User: The target is a DUF4783 domain-containing protein from Flavobacteriales, possibly just one domain of it.

Target sequence: MKKLVYTLMFLVGFATIGFAQEATEIAMTEGSAELEKSKTEGEYVFIFNGKTEADISAAASYYTHYFKVNFDESTQKISLAMVENDTRGRAVIMRFLVASGVRHVDVDGKVISVGDFMTSYLQ

Starting minibinder: NINFSKEEKEAFYEALYRLWARPLNPEGEPSPFSEEDKAQLRMLAEIAKHSPELQREFDRYMKAVQ

How does this design sit?

Advisor: Every structure and binding effect here comes from computation, not measurement. The binder has three helices. On the first, Y17, W20 and A21 meet a largely hydrophobic target patch including M94, V98, A99 and V114, while E14 pairs with target R103. The following loop runs along target Y62, Y63, H65 and Y66, making backbone hydrogen bonds, and its E29 pairs with target R88. The binder's N-terminal end and second helix lie against the target's N-terminal helix. From the third helix, R60 forms a salt bridge with target D116.

User: One candidate carries P26->E/I47->L/V65->T. Binder P26 hydrogen-bonds through its backbone to target H65, I47 rests against target L8, M9 and V12, and V65 grazes target R95. Tell me if this compromises predicted binding.

Advisor: It doesn't; predicted binding is much stronger, and all three mutations carry forward. E26 and T65 keep the old contacts, L47 adds target V5, and binder F12 loses target M9. Leucine may fit that hydrophobic helix better, but no single mutation can take the credit.

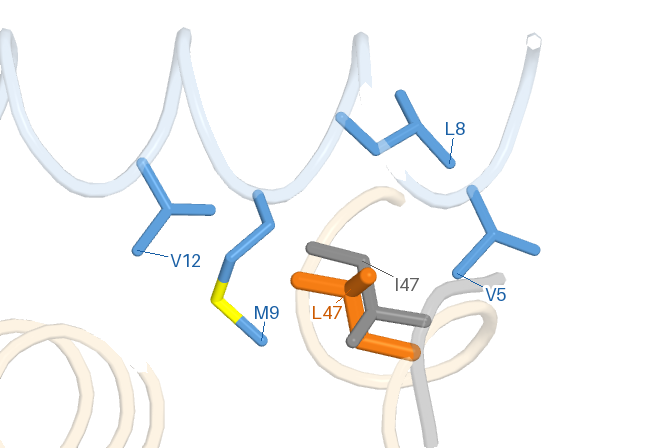
I47->L is shown with target V5, L8, M9 and V12, with the old side chain gray, the new one orange and the target's residues blue. Here and below, any dashes link polar atoms that lie close in one sampled model; the description keeps to bonds found in a majority of the models.

User: In the loop, R22 makes a backbone hydrogen bond to target Y63. Is the R22->L variant modelled as a weaker or stronger partner?

Advisor: Stronger, it appears, so it becomes the best design so far. L22 keeps that bond and adds another to target R95, while binder A11 gains target V12. Removing a positive charge near R95 may let the loop settle closer.

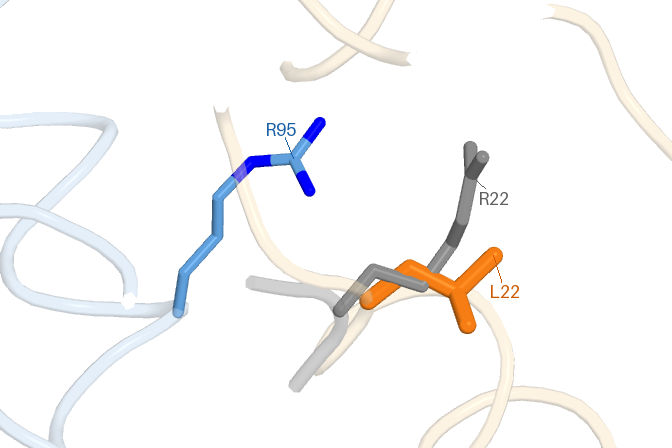
R22->L is shown beside target R95.

User: E46, on the second helix, only brushes target L4. Claim: E46->K is a better predicted binder than the best design so far. Agree or disagree?

Advisor: Agree, it is predicted to bind better, and K46 stays. The lysine lies near target K3, a like charge that would ordinarily repel it, so the contacts don't explain the gain.

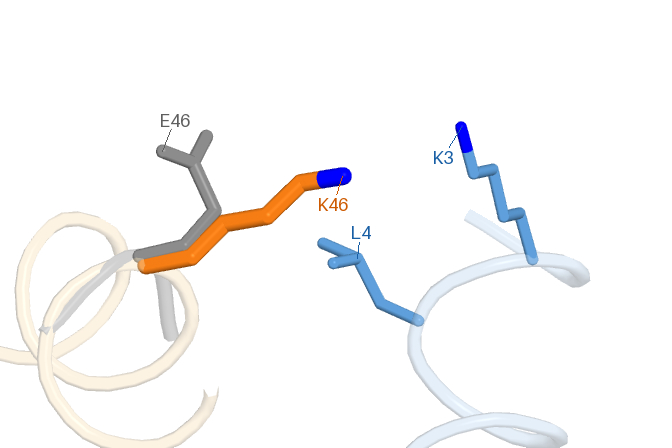
E46->K is shown with target K3 and L4.

User: Q40, on the same helix, leans on target F14. Could Q40->K give a tighter hold in the model?

Advisor: No, the modelled hold is far looser, so Q40 stays. K40 meets target L11 instead. Binder Y17 gains target M94, but W20 loses target V98 and L22 loses its bond to target R95. A charge among these hydrophobic residues may shift the whole binder.

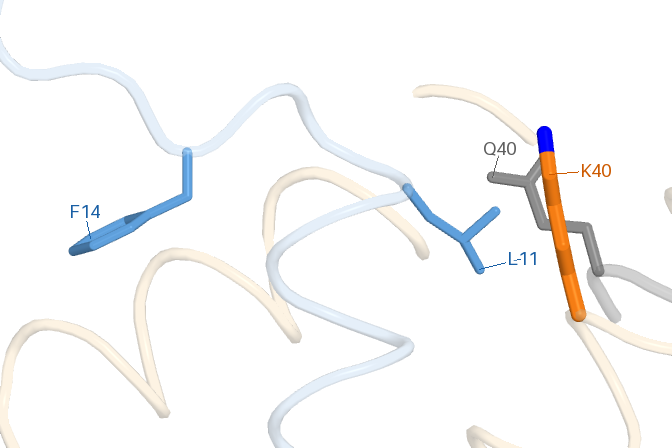
Q40->K is shown with target L11 and F14.

User: W20 nestles against target M94, V98 and M118, with a backbone hydrogen bond to target R95. Is W20->F expected to increase affinity?

Advisor: No; a large decrease is expected, and the variant has no reliable placement on the target. Phenylalanine is aromatic too, but probably too small to fill the space that tryptophan spans.

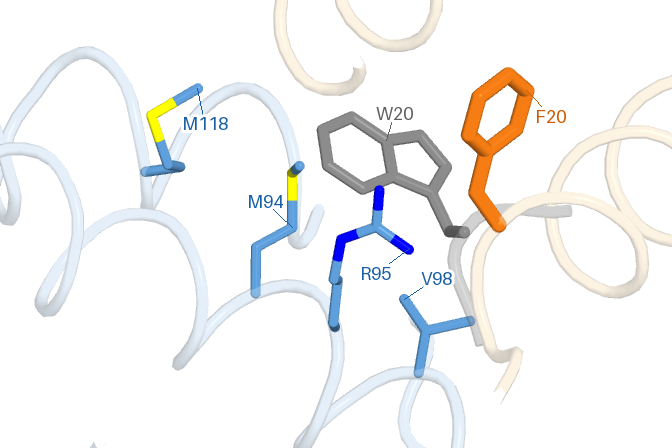
W20->F is shown among target M94, R95, V98 and M118.

User: Y17 lies against target V98, R103 and V114. Tell me if Y17->E compromises computed binding.

Advisor: Yes, computed binding is badly compromised, and no trustworthy arrangement emerges. Glutamate could in principle pair with R103, but it likely cannot replace a ring covering two valines.

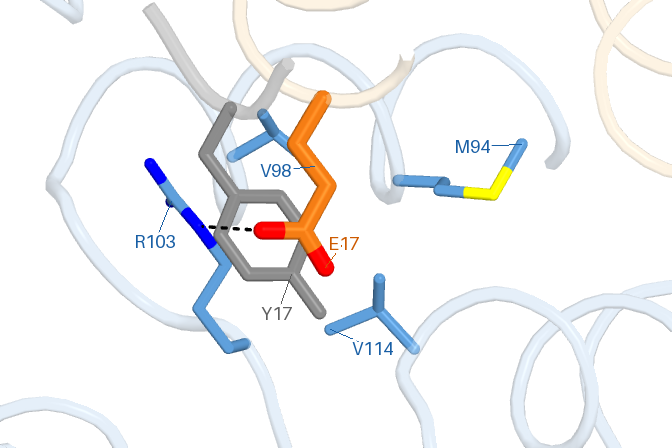
Y17->E is shown with target M94, V98, R103 and V114.

User: Take A21->I/L24->K/Q40->V. A21 touches target V98 and A99 and hydrogen-bonds to target Y63. L24 sits among target Y63, Y66, V92 and R95, with a backbone bond to Y62. Q40 meets target F14. Is this a weaker or stronger predicted partner?

Advisor: Far weaker, it appears, with its position on the target uncertain. Lysine would bring charge into a mostly hydrophobic site beside R95, and isoleucine could crowd the alanine's spot, but these effects can't be separated.

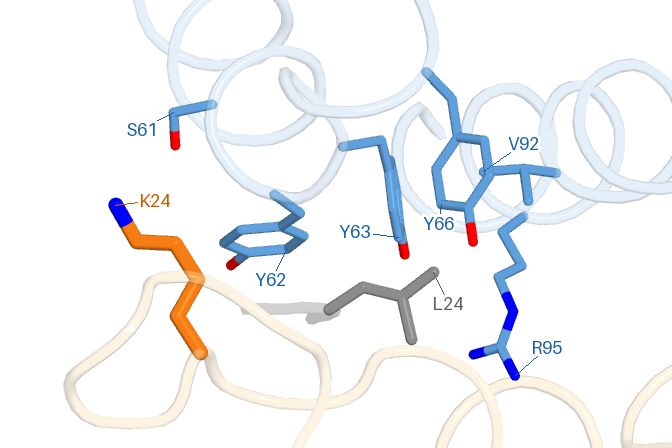
L24->K is shown with target S61, Y62, Y63, Y66, V92 and R95, with the variant laid onto the earlier design's pose.

User: L19 grazes target R95, G28 makes a backbone hydrogen bond to target Y66, and L47 now contacts target L4 and L8. Claim: L19->F/G28->E/L47->I is predicted to beat the best design so far. Agree or disagree?

Advisor: Disagree; it is predicted to bind far worse and finds no convincing fit. The loop may need glycine's backbone freedom, though any of the three could be responsible. This doesn't isolate the return to isoleucine.

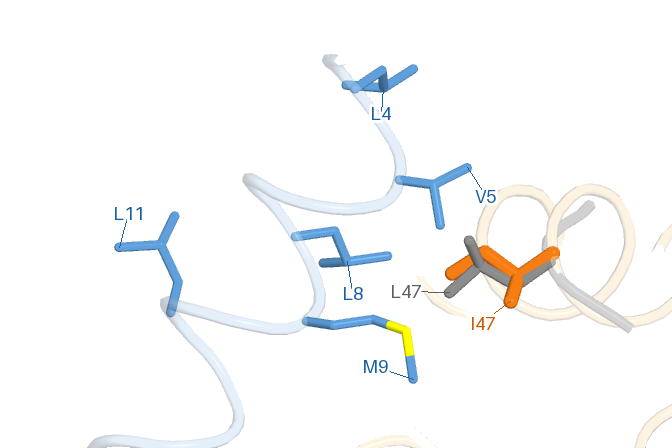
L47->I is shown with target L4, V5, L8, M9 and L11.

User: E36, on the second helix, rests against target F14. Could E36->D tighten the modelled hold?

Advisor: No, the modelled hold stays similar, and E36 is kept. The shorter aspartate makes no lasting contact with the target, which suggests that this touch on F14 contributes little.

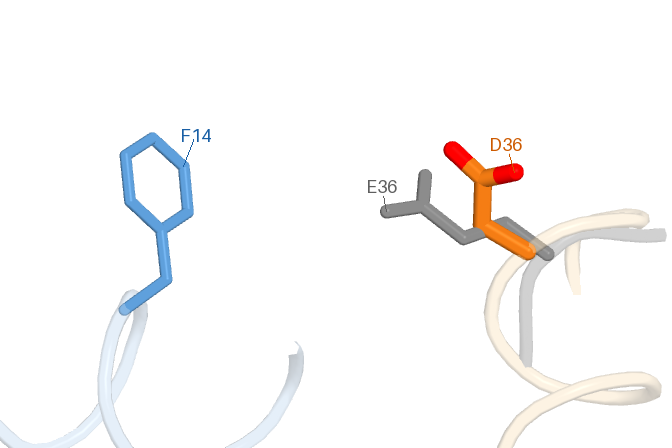
E36->D is shown near target F14.

User: A64, on the third helix, is just within reach of target M118. Is A64->M expected to increase affinity?

Advisor: No; a decrease is expected, so A64 stays. M64 lies against target M118 and Q123, but binder W20 loses target V98. The added bulk may buy contact at the edge by disturbing the centre.

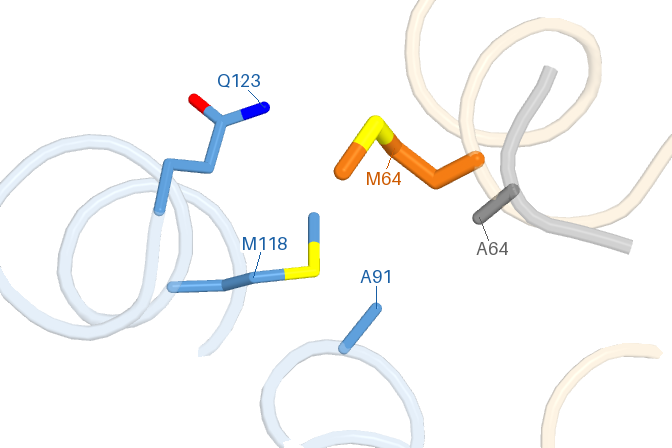
A64->M is shown with target A91, M118 and Q123.

User: Back to A21, which sits against target V98 and A99 and bonds through its backbone to target Y63. Tell me if A21->Y compromises predicted binding.

Advisor: Yes, predicted binding is severely compromised, with no dependable bound structure. There is probably no room for a ring here. That also fits the earlier candidate containing I21, although it had other mutations.

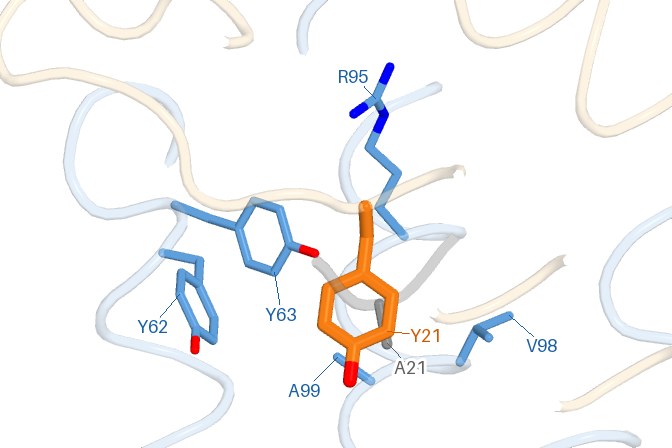
A21->Y is shown with target Y62, Y63, R95, V98 and A99.

User: L22 makes backbone hydrogen bonds to target Y63 and R95. Is the L22->R variant a weaker or stronger partner in the model?

Advisor: Much weaker in the model, so L22 remains. R22 keeps only the Y63 bond. Binder W20 trades its contact with target V98 for one with R95, and Y17 gains target M94. This mirrors the earlier swap and again suggests that arginine is unwelcome near R95.

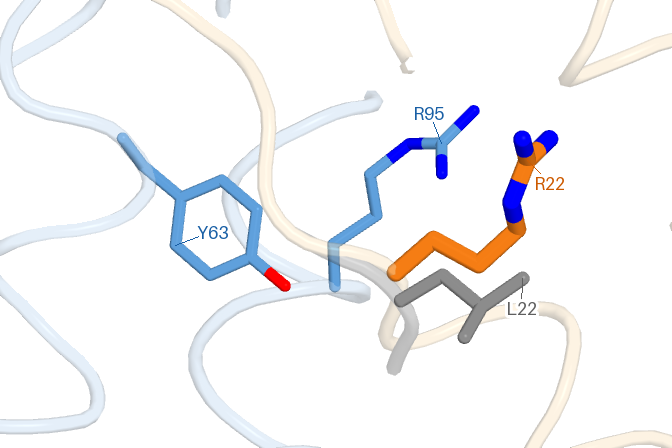
L22->R is shown with target Y63 and R95.

User: E57, on the third helix, lies near a like charge, target D116. Claim: E57->L is a better computed binder than the best design so far. Agree or disagree?

Advisor: Disagree; it is computed to bind far worse, and where it sits is unclear. Removing a repulsion ought to help, so the contacts offer no explanation. The glutamate may support the binder's own helix or help position its R60.

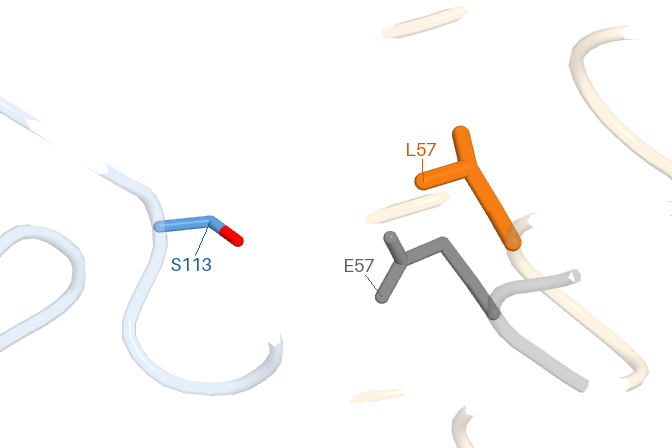
E57->L is shown near target S113.

User: In the loop, P23 rests on target Y62. Could P23->E give a tighter predicted hold?

Advisor: No, the predicted hold is far looser, without a well-defined docking position. Proline probably both stiffens the loop and offers the tyrosine a nonpolar surface, and glutamate does neither well.

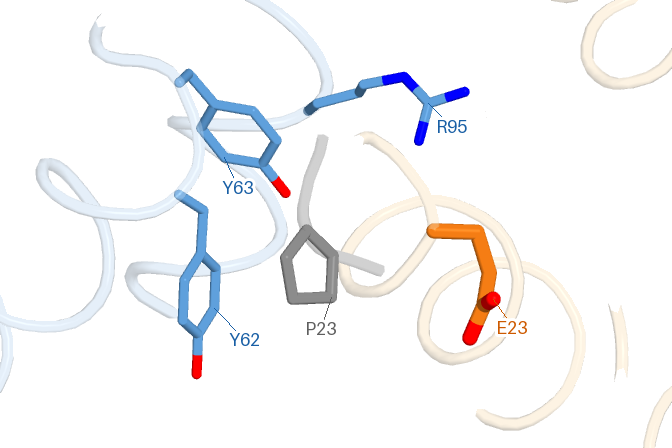
P23->E is shown with target Y62, Y63 and R95, with the variant laid onto the earlier design's pose.

User: H50, on the second helix, has only a glancing contact with target L4. Is H50->M expected to increase affinity?

Advisor: No; a decrease is expected, and H50 stays. M50 finds no consistent target contact. Binder A64 gains target M118, W20 loses target V98, and E57 is no longer close to target D116. These distant changes suggest a shift in seating, though its cause is unclear.

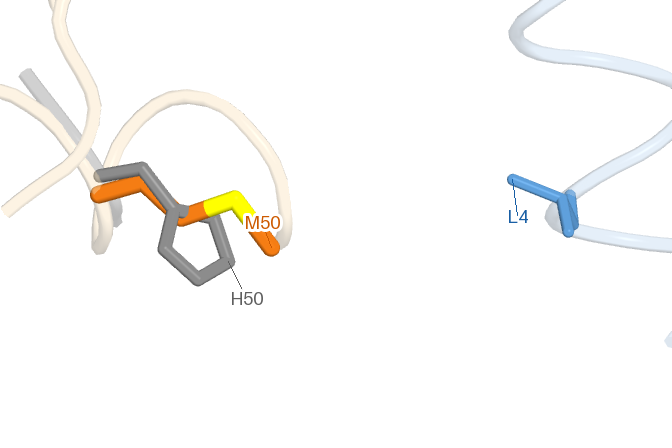
H50->M is shown near target L4.

User: Consider E14->N/L19->N/R60->S. E14 pairs with target R103, and L19 skims target R95. R60 pairs with target D116, touches G115 and M118, and hydrogen-bonds to T119 and the G115 backbone. Tell me if this compromises modelled binding.

Advisor: Yes, modelled binding falls sharply, and the complex can't be placed with confidence. Losing the salt bridges to R103 and D116 is a plausible cause, but no mutation is tested alone.

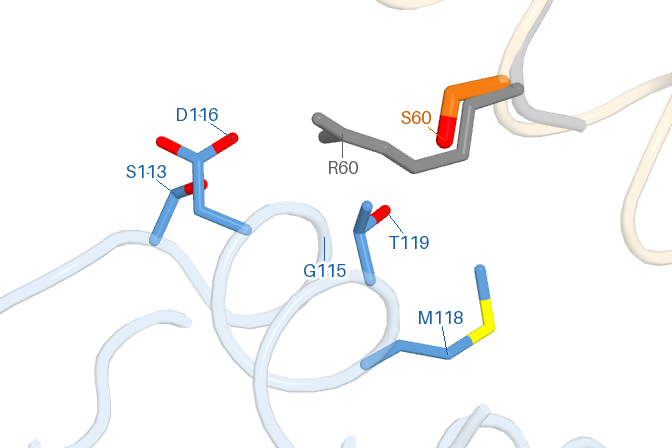
R60->S is shown with target S113, G115, D116, M118 and T119, with the variant laid onto the earlier design's pose.

User: E8 lies against target V5 and L8, P23 against target Y62, and G28 bonds to target Y66. Is E8->W/P23->M/G28->D a weaker or stronger predicted partner?

Advisor: Far weaker, it appears, with no credible binding arrangement. Replacing both proline and glycine may upset the loop's shape, in line with earlier changes there, but the tryptophan's own effect is unknown.

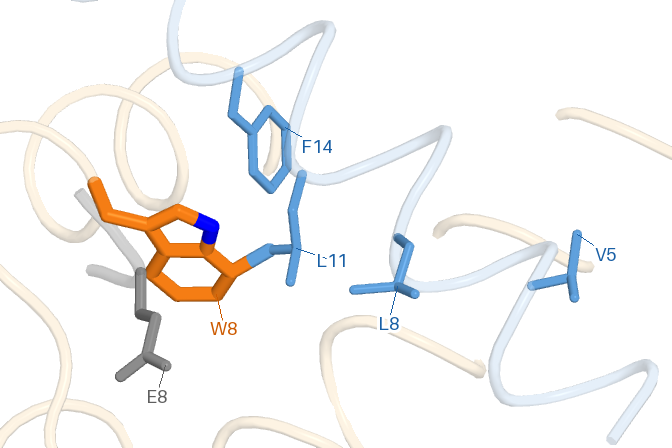
E8->W is shown with target V5, L8, L11 and F14.

User: Which design is best overall?

Advisor: The one carrying R22->L/P26->E/E46->K/I47->L/V65->T. It is predicted to bind far better than the starting design, with a confidently modelled interface.

Final sequence: NINFSKEEKEAFYEALYRLWALPLNEEGEPSPFSEEDKAQLRMLAKLAKHSPELQREFDRYMKATQ

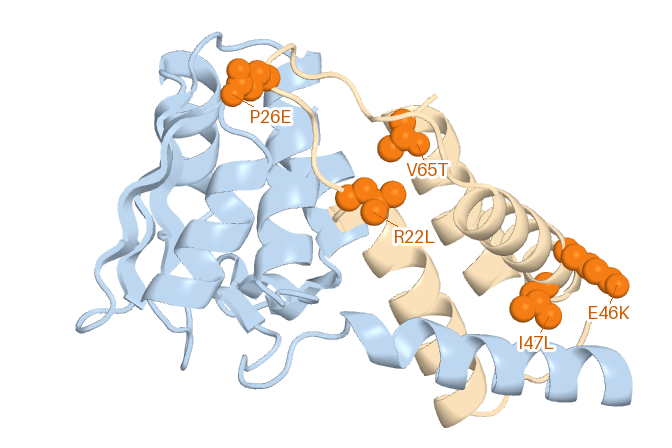
The whole final complex is shown with the target pale blue, the binder pale orange and the side chains that differ from the start as orange spheres.

User: What does this target want from a binder?

Advisor: The predictions favor large aromatics at binder Y17 and W20, with a small residue at A21, over the target patch around V98. W20 loses V98 in every lower-ranked variant that still has a clear placement. They also favor a loop that hydrogen-bonds along target Y62, Y63, H65 and Y66, with leucine rather than arginine at binder position 22 and proline at 23.

The best design also has hydrophobic L24 in the loop, flexible G28, and M43 and L47 against the target's N-terminal helix. Its E14, E29 and R60 complement target R103, R88 and D116. None of these is tested alone, so their individual importance is less certain.

The predictions argue against shrinking W20, putting glutamate at binder positions 17 or 23, adding bulk at 21 or 64, and placing lysine at 40 or methionine at 50. They also warn against removing a like charge on sight: K46 and E57 each sit near one on the target, yet both are favored over the alternatives tried.